# Single-residue changes in a minibinder against a Haliotis glutaredoxin-3-like protein

The target was a glutaredoxin-3-like protein from Haliotis.

Target sequence: MAPGGLCGRTGSNSHRTGIIKAMFPRLKQLVKKATVMLFMKGQPDAPRCGFSKTTVAILGETGVKYDTFDILSDNEVRQGLKTFSNWPTYPQLYVNGELIGGLDIIKELKESGELESTLKGDN

Starting minibinder sequence: SLRRAYRIVKAAMRLFEKKENDLEAKAMILRLLLQYATPEELEEAAREEEEGEGESSEERLQRLKRRAKRAMKRRRRRLKRKLAQ

All structures and binding effects here are model predictions, and experiments might show something different.

## A11Q

The first trial replaced Ala11, in the binder's first helix, with glutamine. The alanine had rested against the target's Leu109. The change was predicted to be very harmful, and the variant could not be placed reliably on the target. A longer, polar side chain probably did not fit where a methyl group had met the leucine.

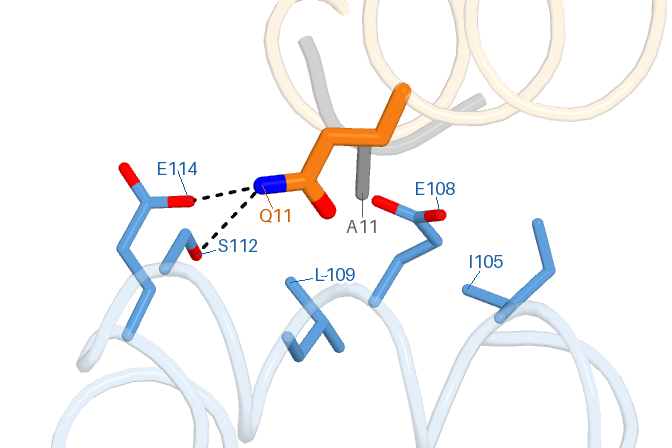
A11Q near the target's Ile105, Glu108 and Leu109, with the old side chain in gray, the new one in orange and target residues in blue. Throughout, dashed lines are the polar contacts of just the one model drawn; the text goes by what most predictions agree on, which may be fewer bonds.

## L15Y

One turn along the helix, Leu15 lay against the target's Asp104, Ile105 and Glu108. With tyrosine in its place, the design was expected to be a weaker binder than the running best, which was still the starting design. Its position on the target became uncertain. The rigid aromatic ring may have been too bulky for the site.

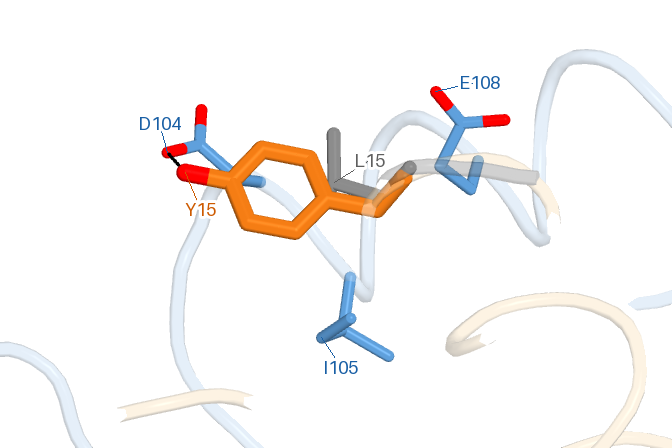
L15Y beside the target's Asp104, Ile105 and Glu108.

## R3Q

Binder Arg3, near the start of the first helix, touched the target's Asp122. Changing it to glutamine was predicted to be harmless. Gln3 made no lasting contact with the target, which suggested that the arginine had contributed little. With no gain, the change was not kept.

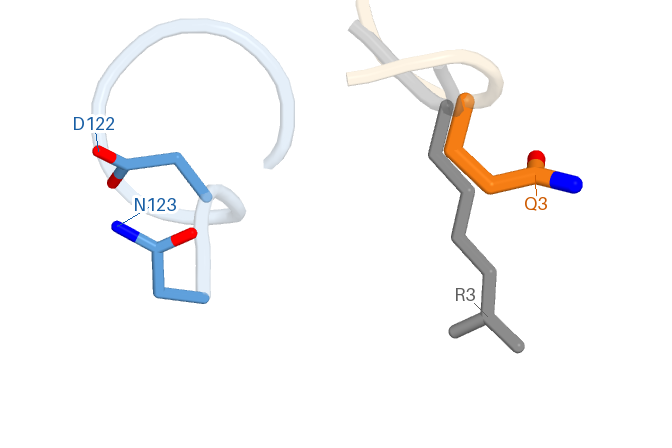
R3Q with the target's Asp122 and Asn123.

## R7G

This trial removed the side chain of binder Arg7, which ran along the target's helical residues Glu114, Ser117 and Thr118. The glycine was predicted to destabilize the complex, and no dependable binding arrangement emerged. Losing the arginine's contacts was the likely cause, perhaps compounded by glycine's tendency to loosen a helix.

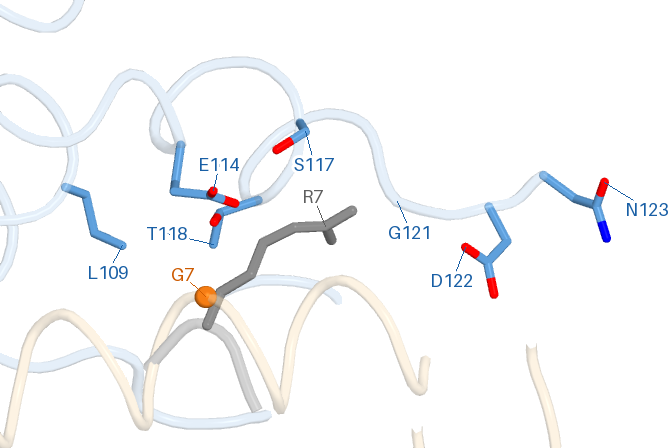
R7G and nearby target residues, including Glu114, Ser117, Thr118 and Asp122.

## L15I

Isoleucine was substituted for binder Leu15, the residue facing the target's Asp104, Ile105 and Glu108. The variant was expected to bind about as well as the running best and was not adopted. Ile15 met the same target residues, so a similarly sized aliphatic group appeared sufficient. Binder Ala11 and Arg14 moved against the target's Glu108 as Lys18 lost its close packing there, and binder Ser1 lost its hydrogen bond to the target's Asp122.

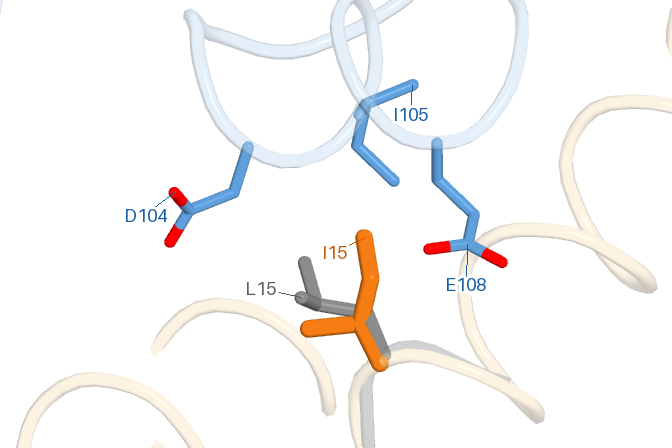
L15I against the target's Asp104, Ile105 and Glu108.

## I8R

Ile8, in the binder's first helix, made a hydrophobic contact with Ile100 on a target strand. Arginine at this position was predicted to be harmful. The model could not settle on how the variant bound, plausibly because a long, charged side chain was a poor partner for the nonpolar isoleucine.

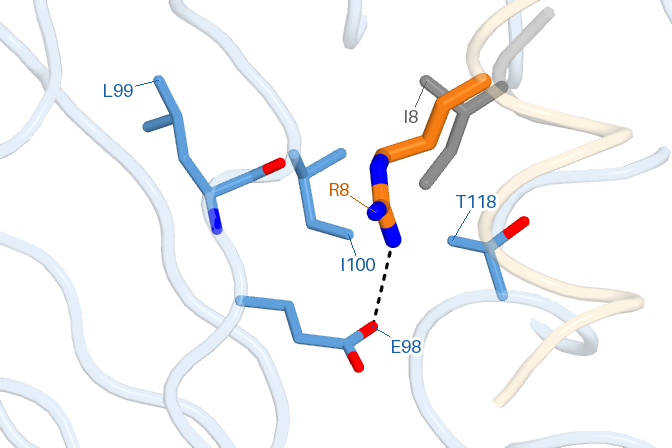
I8R near the target's Glu98, Leu99, Ile100 and Thr118.

## M28R

In the binder's second helix, Met28 lay against a target loop at Trp87, Pro88 and Thr89. Its replacement by arginine was predicted to be harmless, leaving the running best unchanged. Arg28 kept contact with Trp87 and Pro88 and formed a salt bridge with the target's Asp104, while binder Arg14 gained one with the target's Glu114. Arginine's flexible stem probably stood in for methionine, but the added charge pairs brought no evident benefit.

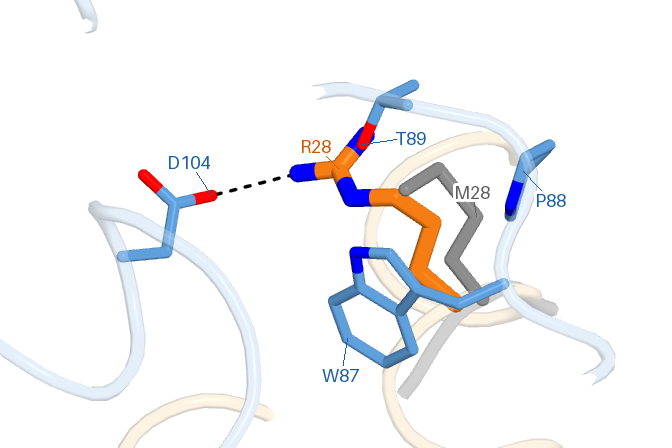
M28R with the target's Trp87, Pro88, Thr89 and Asp104.

## L15E

Glutamate was next tried in place of binder Leu15, opposite the target's Asp104, Ile105 and Glu108. A much weaker binder was expected to result, and the modelled placement was unreliable. The change probably both removed hydrophobic cover from Ile105 and set a negative charge against the neighboring acids.

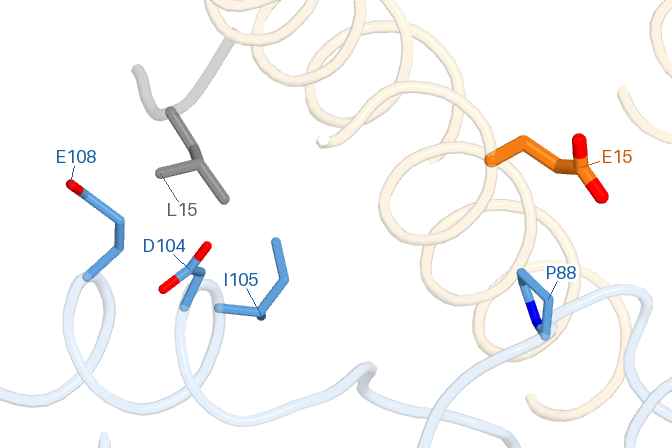
L15E, laid onto the earlier design's pose, near the target's Pro88, Asp104, Ile105 and Glu108.

## Q35S

Gln35, in the binder's second helix, formed a hydrogen bond with the backbone of the target's Ser85. Shortening it to serine was predicted to leave the stability of the complex about the same. Ser35 had no persistent contact with the target, so the bond appeared dispensable. The running best retained glutamine.

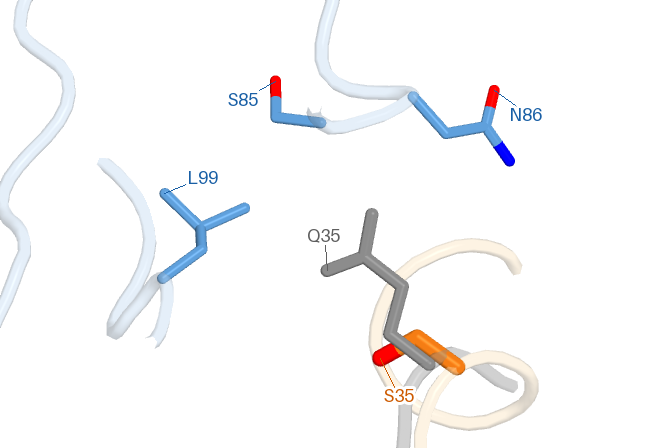
Q35S near the target's Ser85, Asn86 and Leu99.

## M72G

Met72, in the binder's fourth helix, had no regular contact with the target and was changed to glycine. This was predicted to be helpful, and the variant became the running best. Gly72 also stayed off the target. Elsewhere, binder Tyr36 exchanged its hydrogen bond to the target's Leu99 backbone for one to Glu98, and binder Leu32 lost contact with the target's Trp87. An indirect adjustment of the binder's helices was possible, but these contacts did not establish a cause.

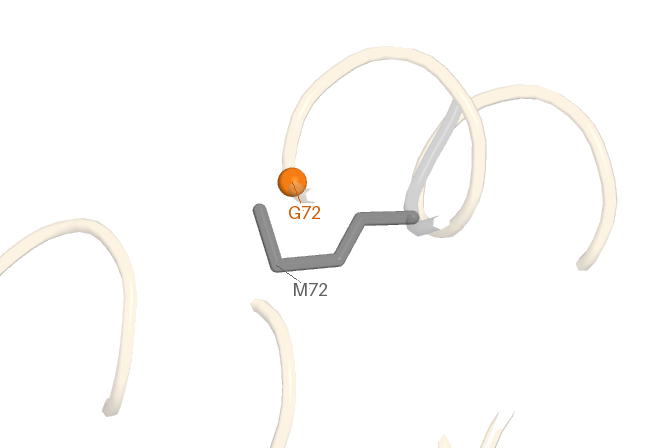
M72G, with no target residue close enough to be drawn.

## L15M

On the M72G background, binder Leu15 still met the target's Asp104, Ile105 and Glu108. Methionine here was predicted to be harmless, though no improvement, and was not carried forward. Met15 preserved those contacts, and binder Arg4 gained a salt bridge with the target's Glu98. The site seemed to accept nonpolar, nonaromatic side chains of about leucine's size.

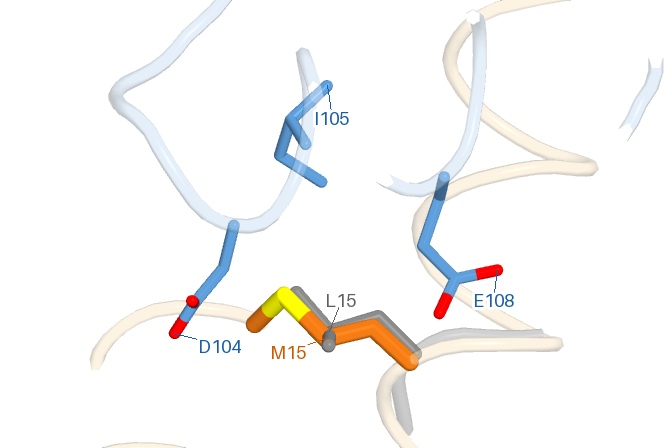
L15M facing the target's Asp104, Ile105 and Glu108.

## Q35R

In the running best, binder Gln35 was hydrogen-bonded to the backbone of the target's Leu99. An arginine variant was expected to be neither a stronger nor a weaker binder, and it was set aside. Arg35 lay against Leu99 and bonded to the target's Ser85 backbone, while binder Tyr36 lost its bond to the target's Glu98. As with serine, the result suggested a permissive position.

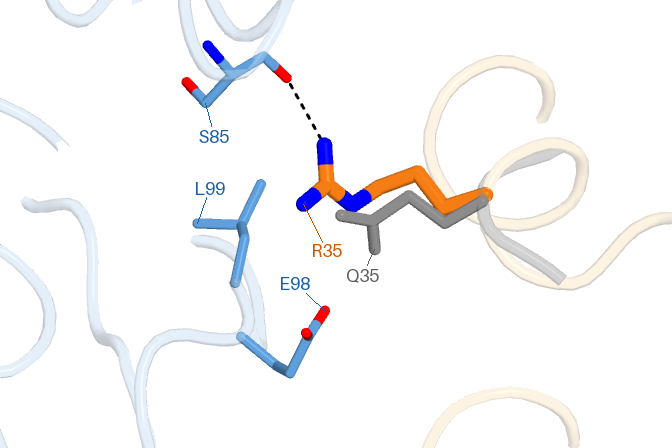
Q35R with the target's Ser85, Glu98 and Leu99.

## A11G

Binder Ala11, in contact with the target's Leu109, was reduced to glycine. The change was predicted to destabilize the complex severely, and it left the binding mode unresolved. Glycine probably gave up both a snug nonpolar contact and alanine's support for the helix. Together with A11Q, this pointed to a site closely matched to a methyl group.

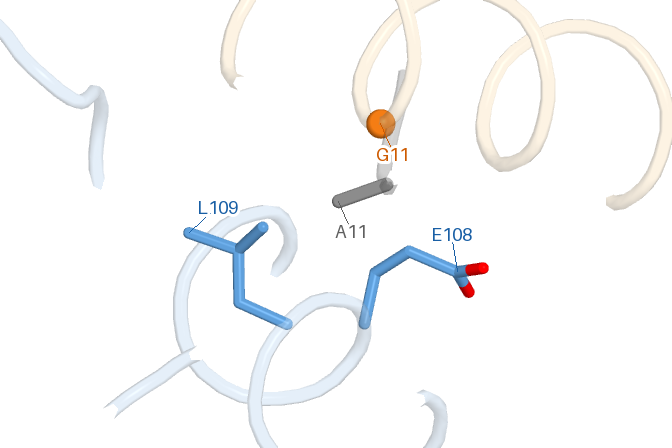
A11G beside the target's Glu108 and Leu109.

## L32V

Leu32 reached from the binder's second helix to the target's Ile100 and Ile105. With valine there, the design was expected to be a weaker binder. Val32 touched the target's Trp87 instead, and binder Lys19 lost its salt bridge with the target's Asp104. The shorter side chain apparently could not reach the isoleucines.

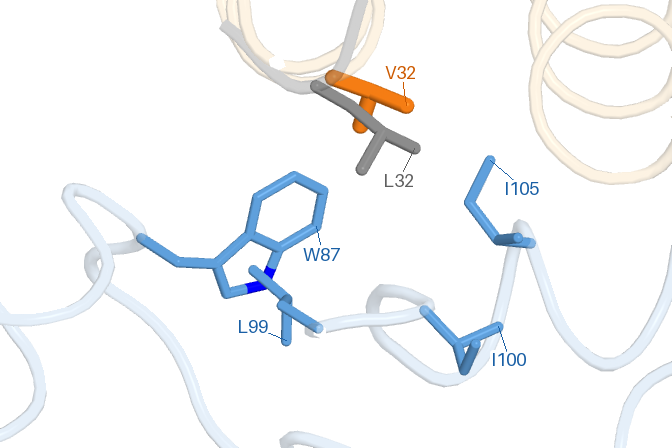
L32V among the target's Trp87, Leu99, Ile100 and Ile105.

## R7Q

Glutamine replaced binder Arg7, which in the running best touched the target's Glu114, Ser117 and Thr118 and formed a salt bridge with Asp122. The prediction was that this would be harmful. Gln7 stayed against Glu114 and Thr118 and hydrogen-bonded to Ser117 and Thr118, but the salt bridge disappeared, as did the bond from binder Tyr36 to the target's Glu98. Taken with R7G, this suggested that arginine's length and charge suited the acidic surroundings.

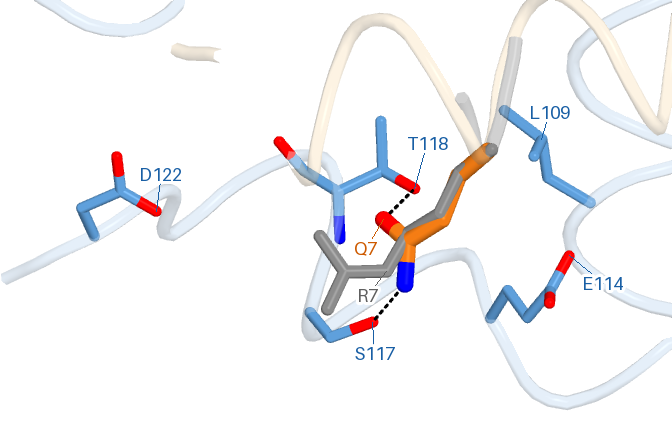
R7Q near the target's Glu114, Ser117, Thr118 and Asp122.

## M28H

Binder Met28, now resting on the target's Trp87 and Pro88, was changed to histidine. The complex was predicted to be strongly destabilized, and no trustworthy placement was obtained. Since arginine had been tolerated, polarity alone was an unlikely explanation. A short, rigid ring probably could not follow the target loop as the longer, flexible side chains did.

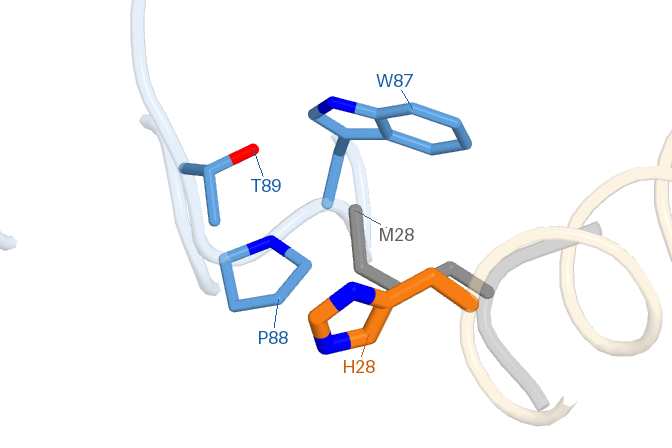
M28H beside the target's Trp87, Pro88 and Thr89.

## R31Y

Arg31, in the binder's second helix, touched Asn86 in the same target loop. Tyrosine in its place was expected to give a weaker binder. Tyr31 still touched Asn86, and binder Leu32 regained contact with the target's Trp87, so the contacts did not account for the decline.

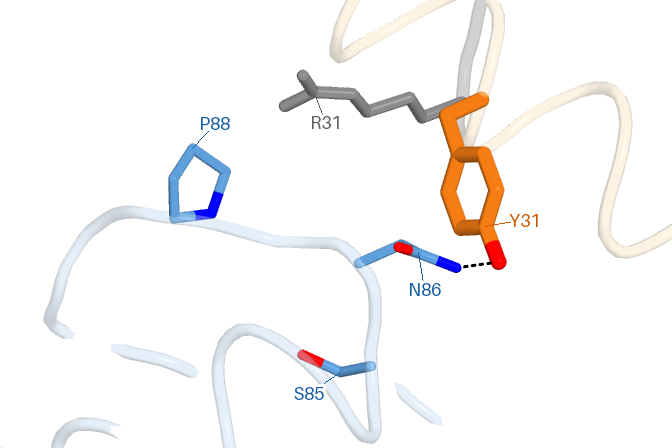
R31Y with the target's Ser85, Asn86 and Pro88.

## R75T

Arg75, in the binder's fourth helix, had no sustained contact with the target and was replaced by threonine. The variant was expected to be a much stronger binder and became the running best, with M72G retained. Thr75 did not engage the target either, and the contacts offered no explanation. Removing a charge from this lysine- and arginine-rich helix may have benefited the binder's own fold.

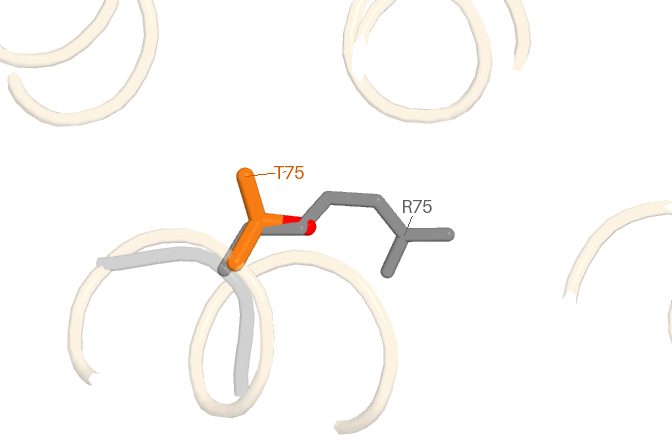
R75T, with no target residue near enough to be shown.

## K26V

Lys26 lay in the binder's second helix without consistently touching the target. Changing it to valine was predicted to be harmless, and the running best stood. Val26 remained off the interface, but the binder shifted. Its Ser1 gained a backbone hydrogen bond with the target's Glu98, and its Ala11 and Arg14 settled against the target's Glu108. Binder Leu15, Lys18 and Arg31 lost their packing against the target's Ile105, Glu108 and Asn86, respectively. The gains and losses appeared to balance.

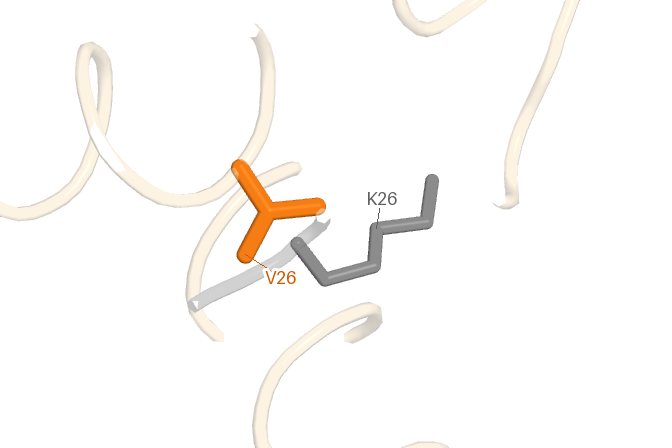
K26V, with no target residue within drawing range.

## The final design

The best design overall was M72G/R75T, which was expected to be a much stronger binder than the starting design and had a confidently modelled interface.

Final minibinder sequence: SLRRAYRIVKAAMRLFEKKENDLEAKAMILRLLLQYATPEELEEAAREEEEGEGESSEERLQRLKRRAKRAGKRTRRRLKRKLAQ

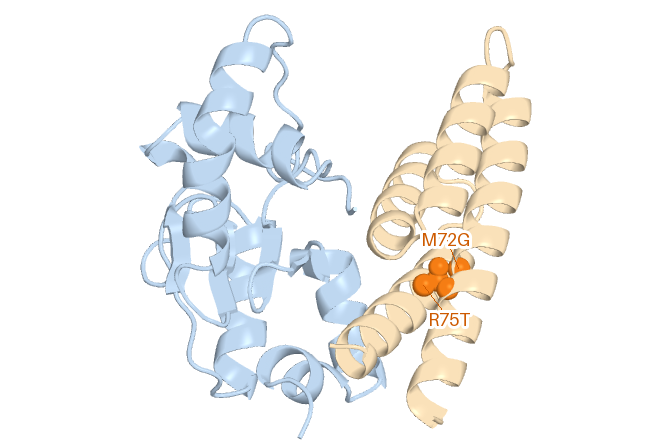
The final complex, with the target in pale blue, the binder in pale orange and the changed positions, M72G/R75T, as orange spheres.

## What the target wants from a binder

The predictions favored a nonpolar center built from the binder's first two helices. This meant isoleucine at position 8 against the target's Ile100, alanine at 11 against Leu109, and leucine at 32 reaching Ile105. Leucine, isoleucine or methionine suited position 15, also over the target's Ile105. Position 28 favored a long, flexible side chain, methionine or arginine, along the target's Trp87 and Pro88.

Around that center, arginine was preferred at binder position 7, beside the target's Glu114, Ser117 and Thr118, and at 31, beside Asn86. Binder Lys10, Arg14, Lys18 and Lys19 formed salt bridges across the target's acidic patch of Asp104, Glu108, Glu111 and Glu114. Binder Arg4 lay against the target's Val95, Ile100 and Thr118, and Tyr36 bonded to Glu98. These basic residues and the tyrosine were never varied, so their importance was untested. Binder positions 3, 26 and 35 tolerated the changes tried.

The predictions argued most strongly against enlarging or removing the side chain at binder position 11, an acid at 15 and histidine at 28. They also disfavored tyrosine at 15 or 31, arginine at 8, valine at 32, and glycine or glutamine at 7. No change to a contacting residue improved the design. Both predicted gains arose in the fourth helix, which favored preserving the binding face while exploring the rest of the binder.